# Shaping a minibinder against excinuclease ABC subunit C

The target is excinuclease ABC subunit C, a bacterial DNA repair protein, and the sequence here may be just one domain of it. The binding site spans a target strand and the helices beside it.

Target sequence: MYHVYLLRSIKHPRMTYVGFTTKDVRNRMDEHNLGLTKTTAPHIPWAIETVITFNDILKAKTFERYLKSGSGYSFAKRHFWSCET

Starting binder, 87 residues: MVEVEVSGDPEMEEQLGRPVVAFTVTLRDRRGRPILRFTLYVPRERVEDPEAVRRLRDVAVLGTMEEVARFLGLPEEYLRALRRARR

Co-folded model of the target and the binder:
């Protein structure tokens, strides 16, 4: 199974991160919170808000690319992060 | 074909240090194999009201899952199943 996950910084609520993993997303969140990923380290701690799991790597990678685009960011704000404000 | 689950996640709560509720939708094919799963984690204080739980389930979770399925071009039968699961 292929996971696209969305993190929100607890300390800096405007900071979000889109990631991909084939492993347990809780373990991946712990890696971010240990500072092992340079792009997320400045805004530790992070919480997973959304996980989308696919049976097809192409669908997962397509969706990850979409969420990282401007249109996908707007989609994520409407559907995943709208409750944050 | 569509399963909706609202539950605690003790491992996530331990890692985050705060109580959360997981809303999970699993879309399965005709053979019961999962093809798409969507999980939304919500702080427990936001789901103390049954009406809030219903809104999160139907609007935030099932509605979002339908939009994801549409984006991916899944067959219409899956979109219809997601719409029927809303209450």
């Amino acid at each position: 199974m292929y996971h696209v996950y969305l993190l929100r910084s607890i300390k800096h609520p405007r900071m979000t991160y889109v990631g991909f993993t084939t492993k347990d997303v809780r373990n991946r969140m712990d890696e971010h919170n240990l500072g092992l990923t340079k792009t997320t380290a400045p805004h530790i701690p992070w919480a997973i808000e959304t996980v989308i799991t696919f049976n097809d790597i192409l669908k997962a990678k397509t969706f990850e690319r979409y969420l990282k685009s401007g249109s996908g960011y707007s989609f994520a704000k409407r559907h995943f992060w709208s409750c944050e404000t | 074909m569509v399963e909706v689950e609202v539950s605690g996640d003790p491992e996530m709560e331990e890692q985050l240090g705060r109580p959360v509720v997981a809303f999970t939708v699993t879309l399965r094919d005709r053979r019961g194999r999962p093809i798409l799963r969507f999980t939304l984690y919500v702080p427990r204080e936001r789901v103390e009201d049954p009406e809030a739980v219903r809104r999160l389930r139907d609007v935030a979770v099932l509605g979002t899952m339908e939009e994801v399925a549409r984006f991916l071009g899944l067959p219409e039968e899956y979109l219809r199943a997601l719409r029927r699961a809303r209450r």

All structures and outcomes here are computed rather than measured, so read every effect on binding as a prediction.

At the start, the binder's fourth strand pairs with the target through backbone hydrogen bonds, from target E49 to N55. The binder's helix lies against target F63, Y66, F75, H79 and F80, while binder residues 9 to 16 sit near target R26 and M29. Each trial makes substitutions in the current lead, the best binder so far, and is compared with it.

## Trial 1

Q: With I35R/Y41K/F71N, does the binder become less sticky toward the target?

A: Yes, it is predicted to be far less sticky. At one end of the paired strand, binder R35 loses the backbone hydrogen bond and packing that isoleucine had with target N55. At the other, binder K41 keeps its backbone bond to target E49 but no longer rests against that residue. In the helix, binder N71 gives up phenylalanine's contact with target T62, F63 and Y66. Polar replacements probably loosen several anchors at once, and the starting design remains the lead.

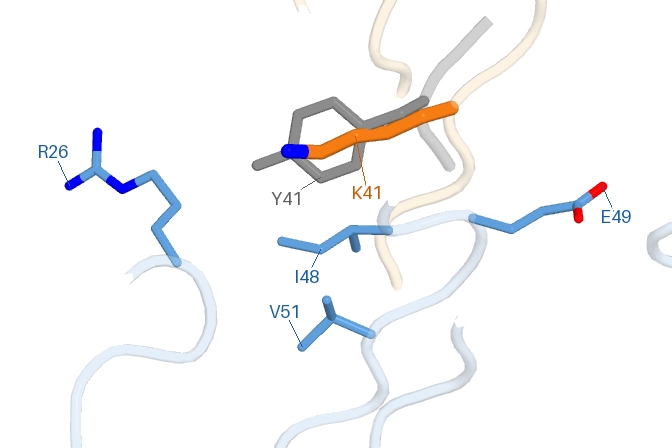
Y41K near target R26, I48, E49 and V51, with the old side chain gray, the new one orange and target residues blue. Each close-up shows one of several predicted models, with close polar atoms joined by dashes; the text counts only contacts that most of the models share.

## Trial 2

Q: Would A60L/T64Y/L74D leave the binder binding any differently from the current lead?

A: No, predicted binding is essentially the same. Binder L60 reaches target F80, and binder D74 forms a salt bridge with target K59. Binder Y64 spreads across target I52, F63, A76 and F80, but loses threonine's hydrogen bond to target H79. Gains and losses may cancel, and the substitutions are not kept.

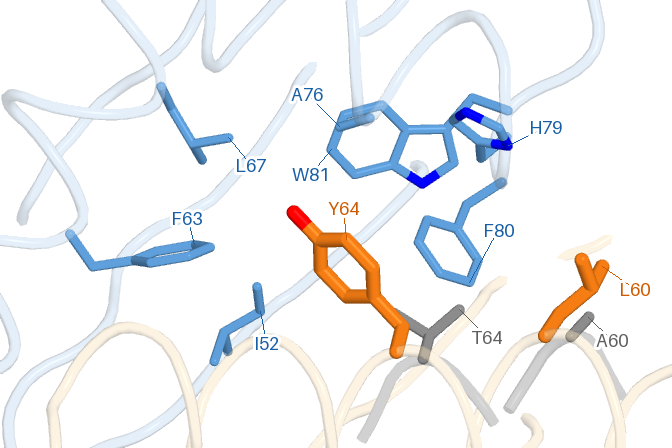
T64Y and A60L beside target I52, F63, A76, H79 and F80.

## Trial 3

Q: Will L40Q/F71R let the binder engage the target more strongly?

A: Yes, more strongly, according to the prediction. Binder L40 only grazed the target, whereas glutamine hydrogen-bonds to target T50 and the backbone of target E49 and F80. Binder R71 trades phenylalanine's broader contact for packing and a hydrogen bond with target Y66. Long side chains with polar tips may suit both spots.

Binder D9, E11 and M12 lose contact with target R26, as they also do in trials 1 and 2, so that loss does not track the outcome. This variant becomes the lead.

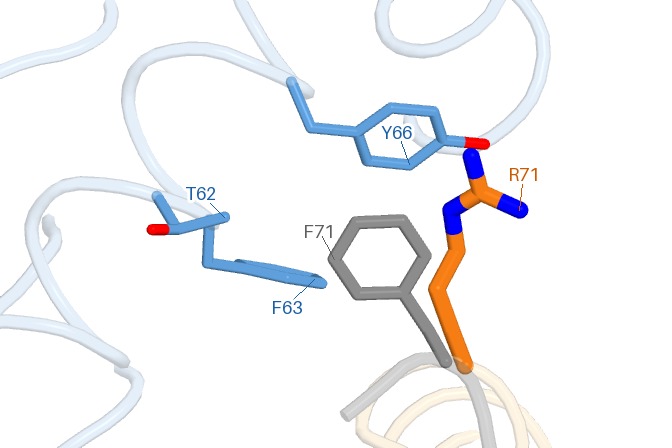
F71R next to target T62, F63 and Y66.

## Trial 4

Q: Would E13Q/L16M make the binder better?

A: Probably not; predicted binding looks unchanged. Neutral binder Q13 loses glutamate's salt bridge with target R26. In the nearby loop, binder M16 keeps leucine's contact with target P45 and adds target I10 and N33. The extra reach may offset the lost charge pair, and the lead stays as it is.

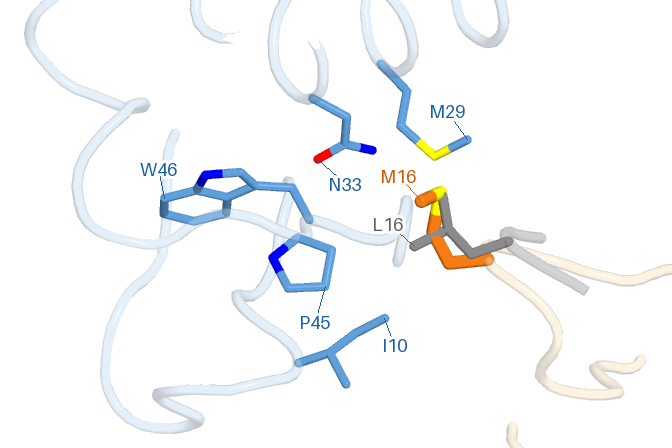
L16M among target I10, M29, N33, P45 and W46.

## Trial 5

Q: After L36Q/R71I, how well does this binder bind?

A: Probably less well than before. Binder Q36 still lies against target F54, but a polar amide is likely a poorer partner for that ring than leucine. Binder I71 touches target Y66 and F75 but cannot make arginine's hydrogen bond. Binder I35 also loses its packing with target N55. Either substitution could be responsible, and neither is kept.

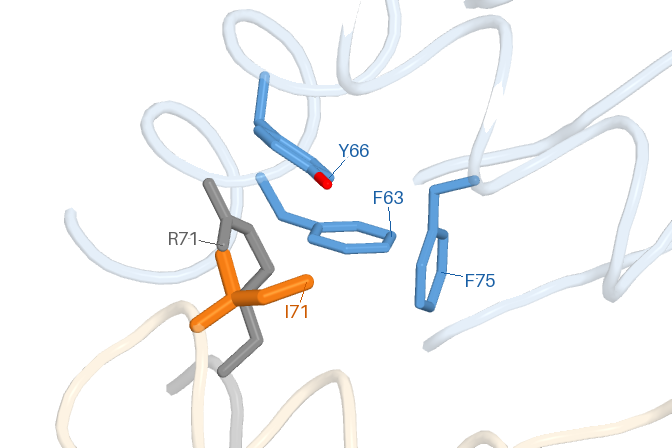
R71I beside target F63, Y66 and F75.

## Trial 6

Q: Could F38L/E67A weaken the interaction with the target?

A: Unlikely; it is predicted to strengthen it. Binder F38 sat against target T50, I52 and F80, which the smaller leucine only brushes. Binder A67 retains glutamate's contact with target F75 and H79 without placing a charge against their rings. Binder R71 gains target F75 but loses its hydrogen bond to target Y66, and binder Q40 loses its bond to target E49.

The contacts alone do not explain the gain, though smaller side chains may let the surfaces settle together. Both substitutions are carried forward.

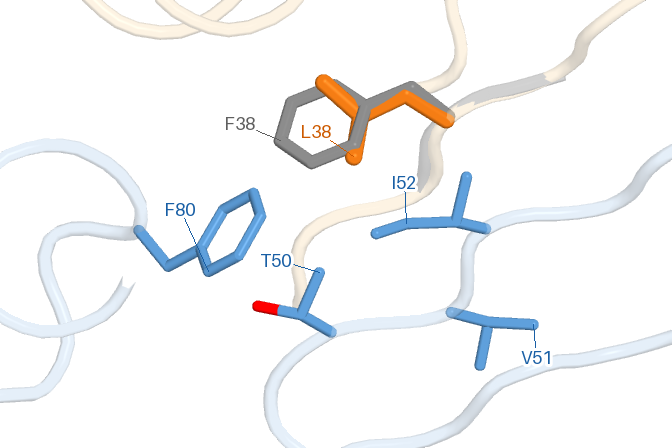
F38L near target T50, V51, I52 and F80.

## Trial 7

Q: With L36K/R37K/R71Q, does the binder become less sticky?

A: Yes, far less sticky in the prediction, which no longer places the binder reliably on the target. In the lead, binder L36 rests against target F54, binder R37 bonds through its backbone to target T53, and binder R71 lies along target Y66 and F75. The new contacts are unknown. A charged lysine facing target F54 is a plausible culprit, as is the shorter residue 71. The variant is dropped.

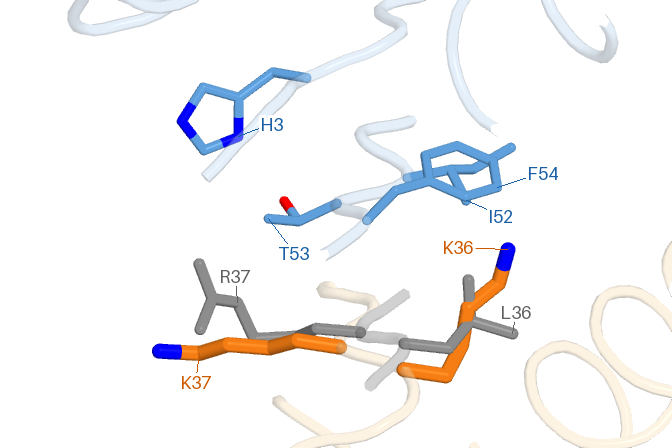
L36K and R37K, laid onto the earlier design's pose, near target H3, I52, T53 and F54.

## Trial 8

Q: Would I35V/M65S change how the binder holds the target?

A: Yes, it is predicted to bind much more weakly. Binder V35 loses isoleucine's backbone bond and packing with target N55, and binder Q15 and L16 lose target I48 and P45, respectively. Binder M65 had no consistent target contact, and serine only skims target F75. Methionine may instead support the binder's own fold, but the two effects cannot be separated here. The lead is unchanged.

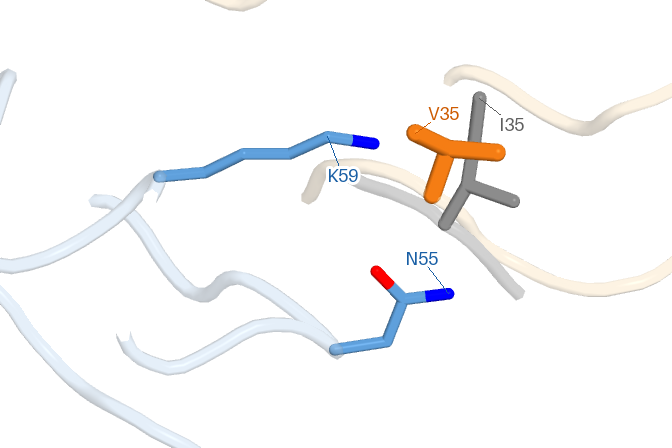
I35V near target N55 and K59.

## Trial 9

Q: Will P34A/D58E let the binder engage the target more strongly?

A: No, it is expected to bind about as strongly. Binder loop residue 34 makes only glancing contact with target M1 and N55, as proline or alanine. Binder helix residue 58 stays clear of the target with either acid. Both seem peripheral, and neither substitution is kept.

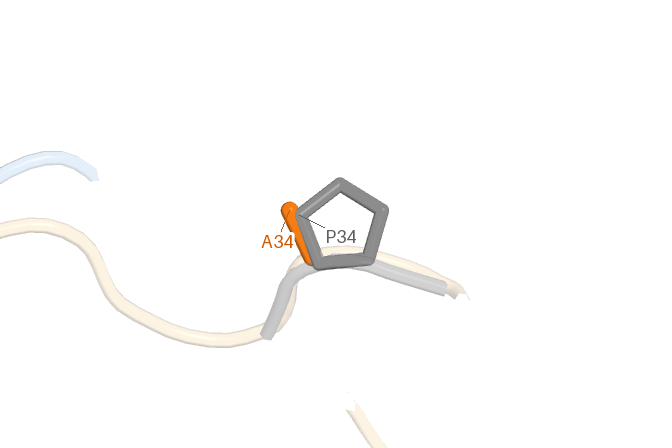
P34A, with no target residue close enough to be drawn.

## Trial 10

Q: Would Q15I/E45R/T64S make the binder better?

A: Probably, yes; predicted binding improves. Binder I15 exchanges glutamine's hydrogen bond to the target I48 backbone for nonpolar contact with target M29, A47 and I48. Neighboring binder L16 gains target A47 too. Binder S64 preserves threonine's bond to the target H79 backbone and its contact with target H79 and F80. Binder residue 45 has no lasting target contact with either charge.

Covering the greasy patch is the most visible explanation, though no trial isolates it. All three substitutions enter the lead.

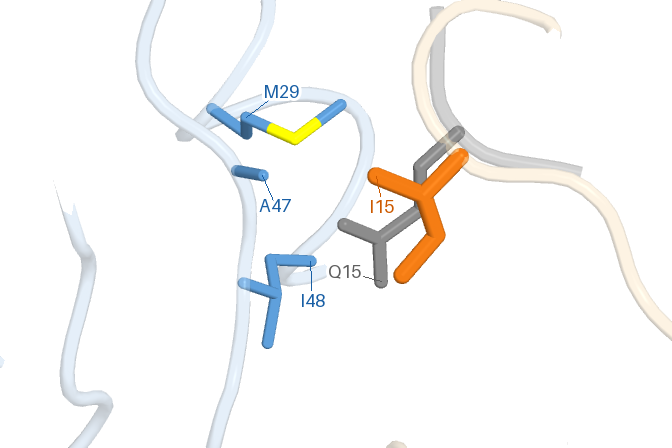
Q15I against target M29, A47 and I48.

## Trial 11

Q: After R37K/Y41F, how well does this binder bind?

A: Probably about as well as before. Binder K37 keeps arginine's backbone bond and packing with target T53. Binder F41 keeps the backbone bond to target E49 and contact with target I48, though it no longer leans on E49. Strand pairing appears to tolerate these conservative swaps, which makes R37K an unlikely sole cause of trial 7's result. The lead stays.

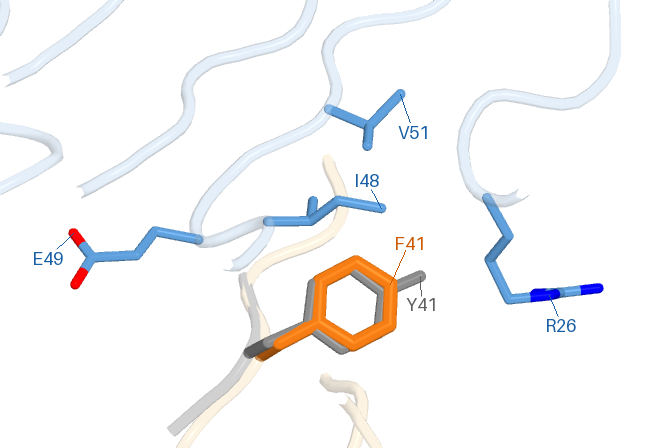
Y41F near target R26, I48, E49 and V51.

## Trial 12

Q: Could Q40S/A67G/L72K weaken the interaction?

A: Yes, it likely weakens it. Binder Q40 now bonds to the target H79 backbone, and the shorter serine loses that link. Binder G67 largely gives up alanine's contact with target F75 and H79, and glycine may also destabilize the helix. Binder K72 keeps leucine's contact with target F54 and F63 and adds hydrogen bonds to target T62 and the K59 backbone. Those additions do not rescue the variant, which is set aside.

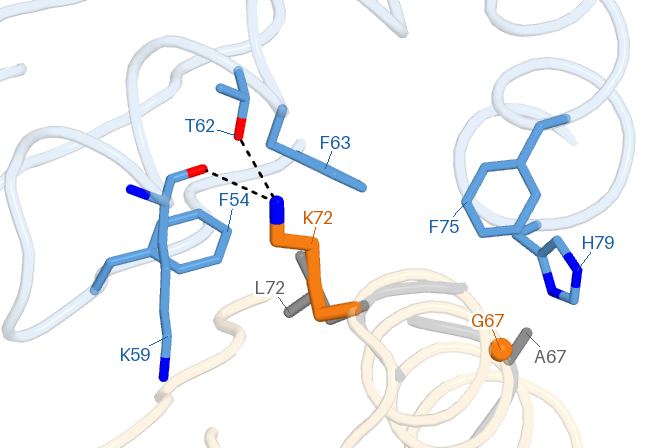
L72K and A67G near target F54, K59, T62, F63, F75 and H79.

## Trial 13

Q: With P10V/E13S/I35V, does the binder become less sticky?

A: No, it is predicted to be about equally sticky. Binder residue 10 stays off the target, and binder S13 replaces the salt bridge to target R26 with a hydrogen bond. This time binder V35 keeps both the backbone bond and the packing with target N55. Valine can therefore fit here, suggesting that trial 8 depended on M65S or the surrounding sequence. Nothing is carried forward.

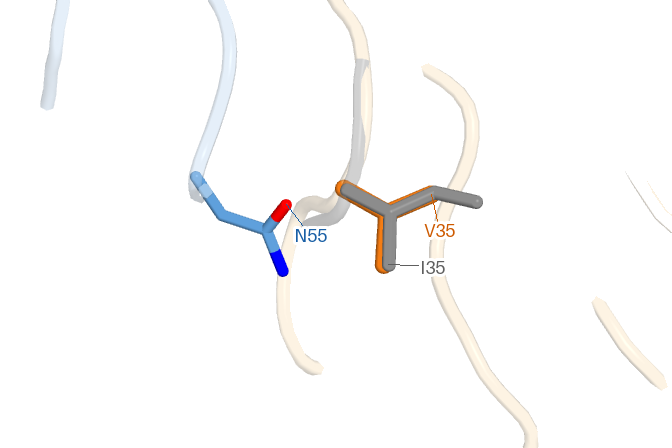
I35V beside target N55.

## Trial 14

Q: Would E13D/Q40D/R46L leave the binder binding any differently?

A: Yes, far more weakly in the prediction. Binder D13 loses the salt bridge to target R26, although binder D9 and E11 take up that role. Binder D40 bonds to target T50 instead of the target H79 backbone; aspartate is shorter than glutamine and normally cannot donate a hydrogen bond. Binder L46 loses arginine's faint contact with target C83. A charge near the target's aromatic patch may be costly, but the cause is not isolated. The lead stands.

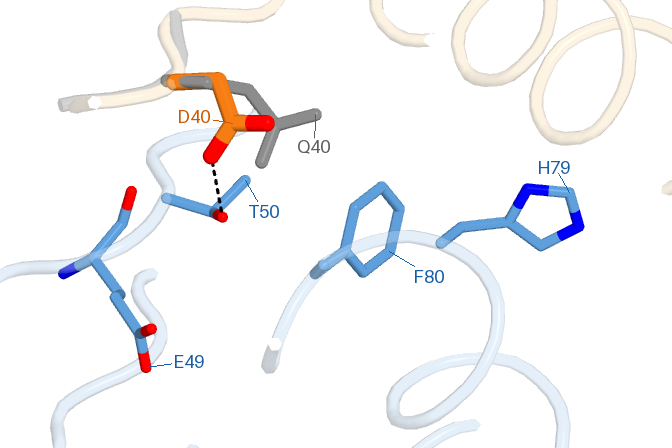
Q40D near target E49, T50, H79 and F80.

## Trial 15

Q: Will R46T/A67V/L72I let the binder engage the target more strongly?

A: No, predicted binding is weaker. Binder T46 loses the light touch on target C83, and binder V67 keeps target F75 but loses H79. Binder I72 adds target K59 to leucine's contacts with target F54 and F63. Meanwhile binder V68 shifts from target F75 and F80 toward I52 and F54, and binder R71 loses target F75. Side chains that branch close to the backbone may reseat the helix unfavorably. The variant is not kept.

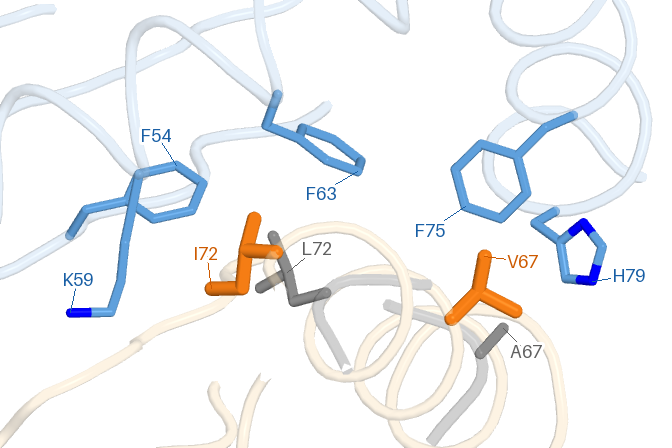
L72I and A67V near target F54, K59, F63, F75 and H79.

## Trial 16

Q: Would I35V/R46P make the binder better?

A: Probably not; predicted binding looks worse. Binder V35 again loses the backbone bond and packing with target N55, and binder P46 loses the slight contact with target C83. Proline may constrain the loop that follows the paired strand. Every trial replacing binder R46 fares worse, though always alongside other substitutions, and its sparse contacts do not explain why. The lead is retained.

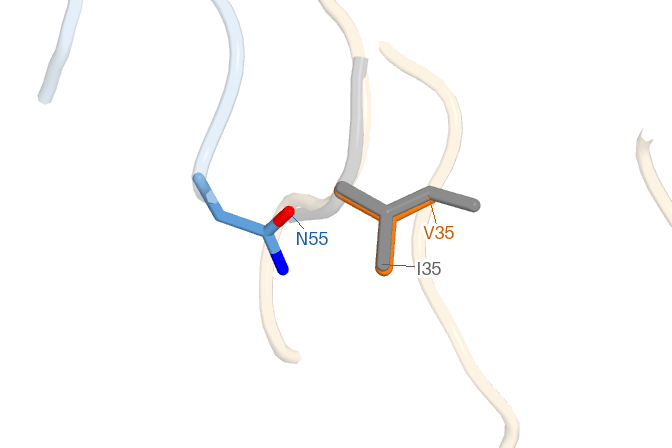
I35V next to target N55.

## The final design

The best design is the lead from trial 10, carrying Q15I/F38L/L40Q/E45R/T64S/E67A/F71R. It is predicted to bind far better than the start, with a confidently modeled interface.

Final sequence: MVEVEVSGDPEMEEILGRPVVAFTVTLRDRRGRPILRLTQYVPRRRVEDPEAVRRLRDVAVLGSMEAVARRLGLPEEYLRALRRARR

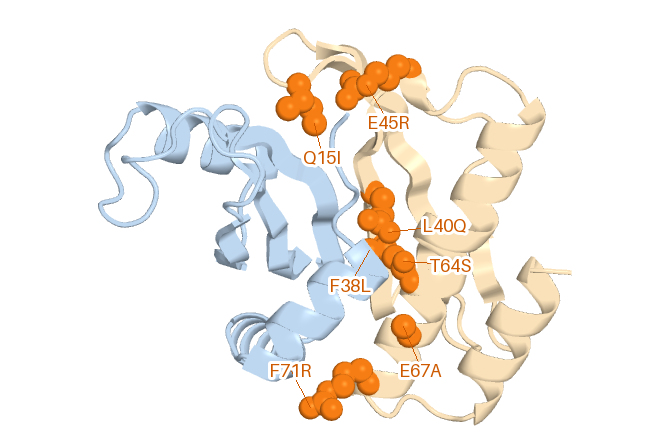
The whole final complex, with the target pale blue, the binder pale orange and side chains that differ from the start as orange spheres.

## What this target wants from a binder

The predictions favor an intact strand pairing, with binder residues 35, 37, 39 and 41 bonded to the backbone of target N55, T53, V51 and E49. Isoleucine holds position 35 more dependably than valine. Arginine or lysine serves at 37, and either tyrosine or phenylalanine at 41. Leucine at binder 36 suits target F54, while leucine at 38 and glutamine at 40 each belong to an improved design.

Against the target's aromatic patch, the predictions favor a closely seated binder helix. It has a small hydroxyl side chain at 64 for target H79, alanine at 67, valine at 68 and leucine at 72. Arginine at 71 lies along target F63, Y66 and F75. Elsewhere, nonpolar binder residues 15 and 16 cover target M29, P45, A47 and I48, while the salt bridge to target R26 appears replaceable.

Changes to avoid, as far as these combined substitutions show, are polar or charged residues at binder 36, serine or aspartate at 40, glycine or valine at 67, and shorter replacements for R71. Binder M65 and R46 are also safer left alone, despite having little contact with the target.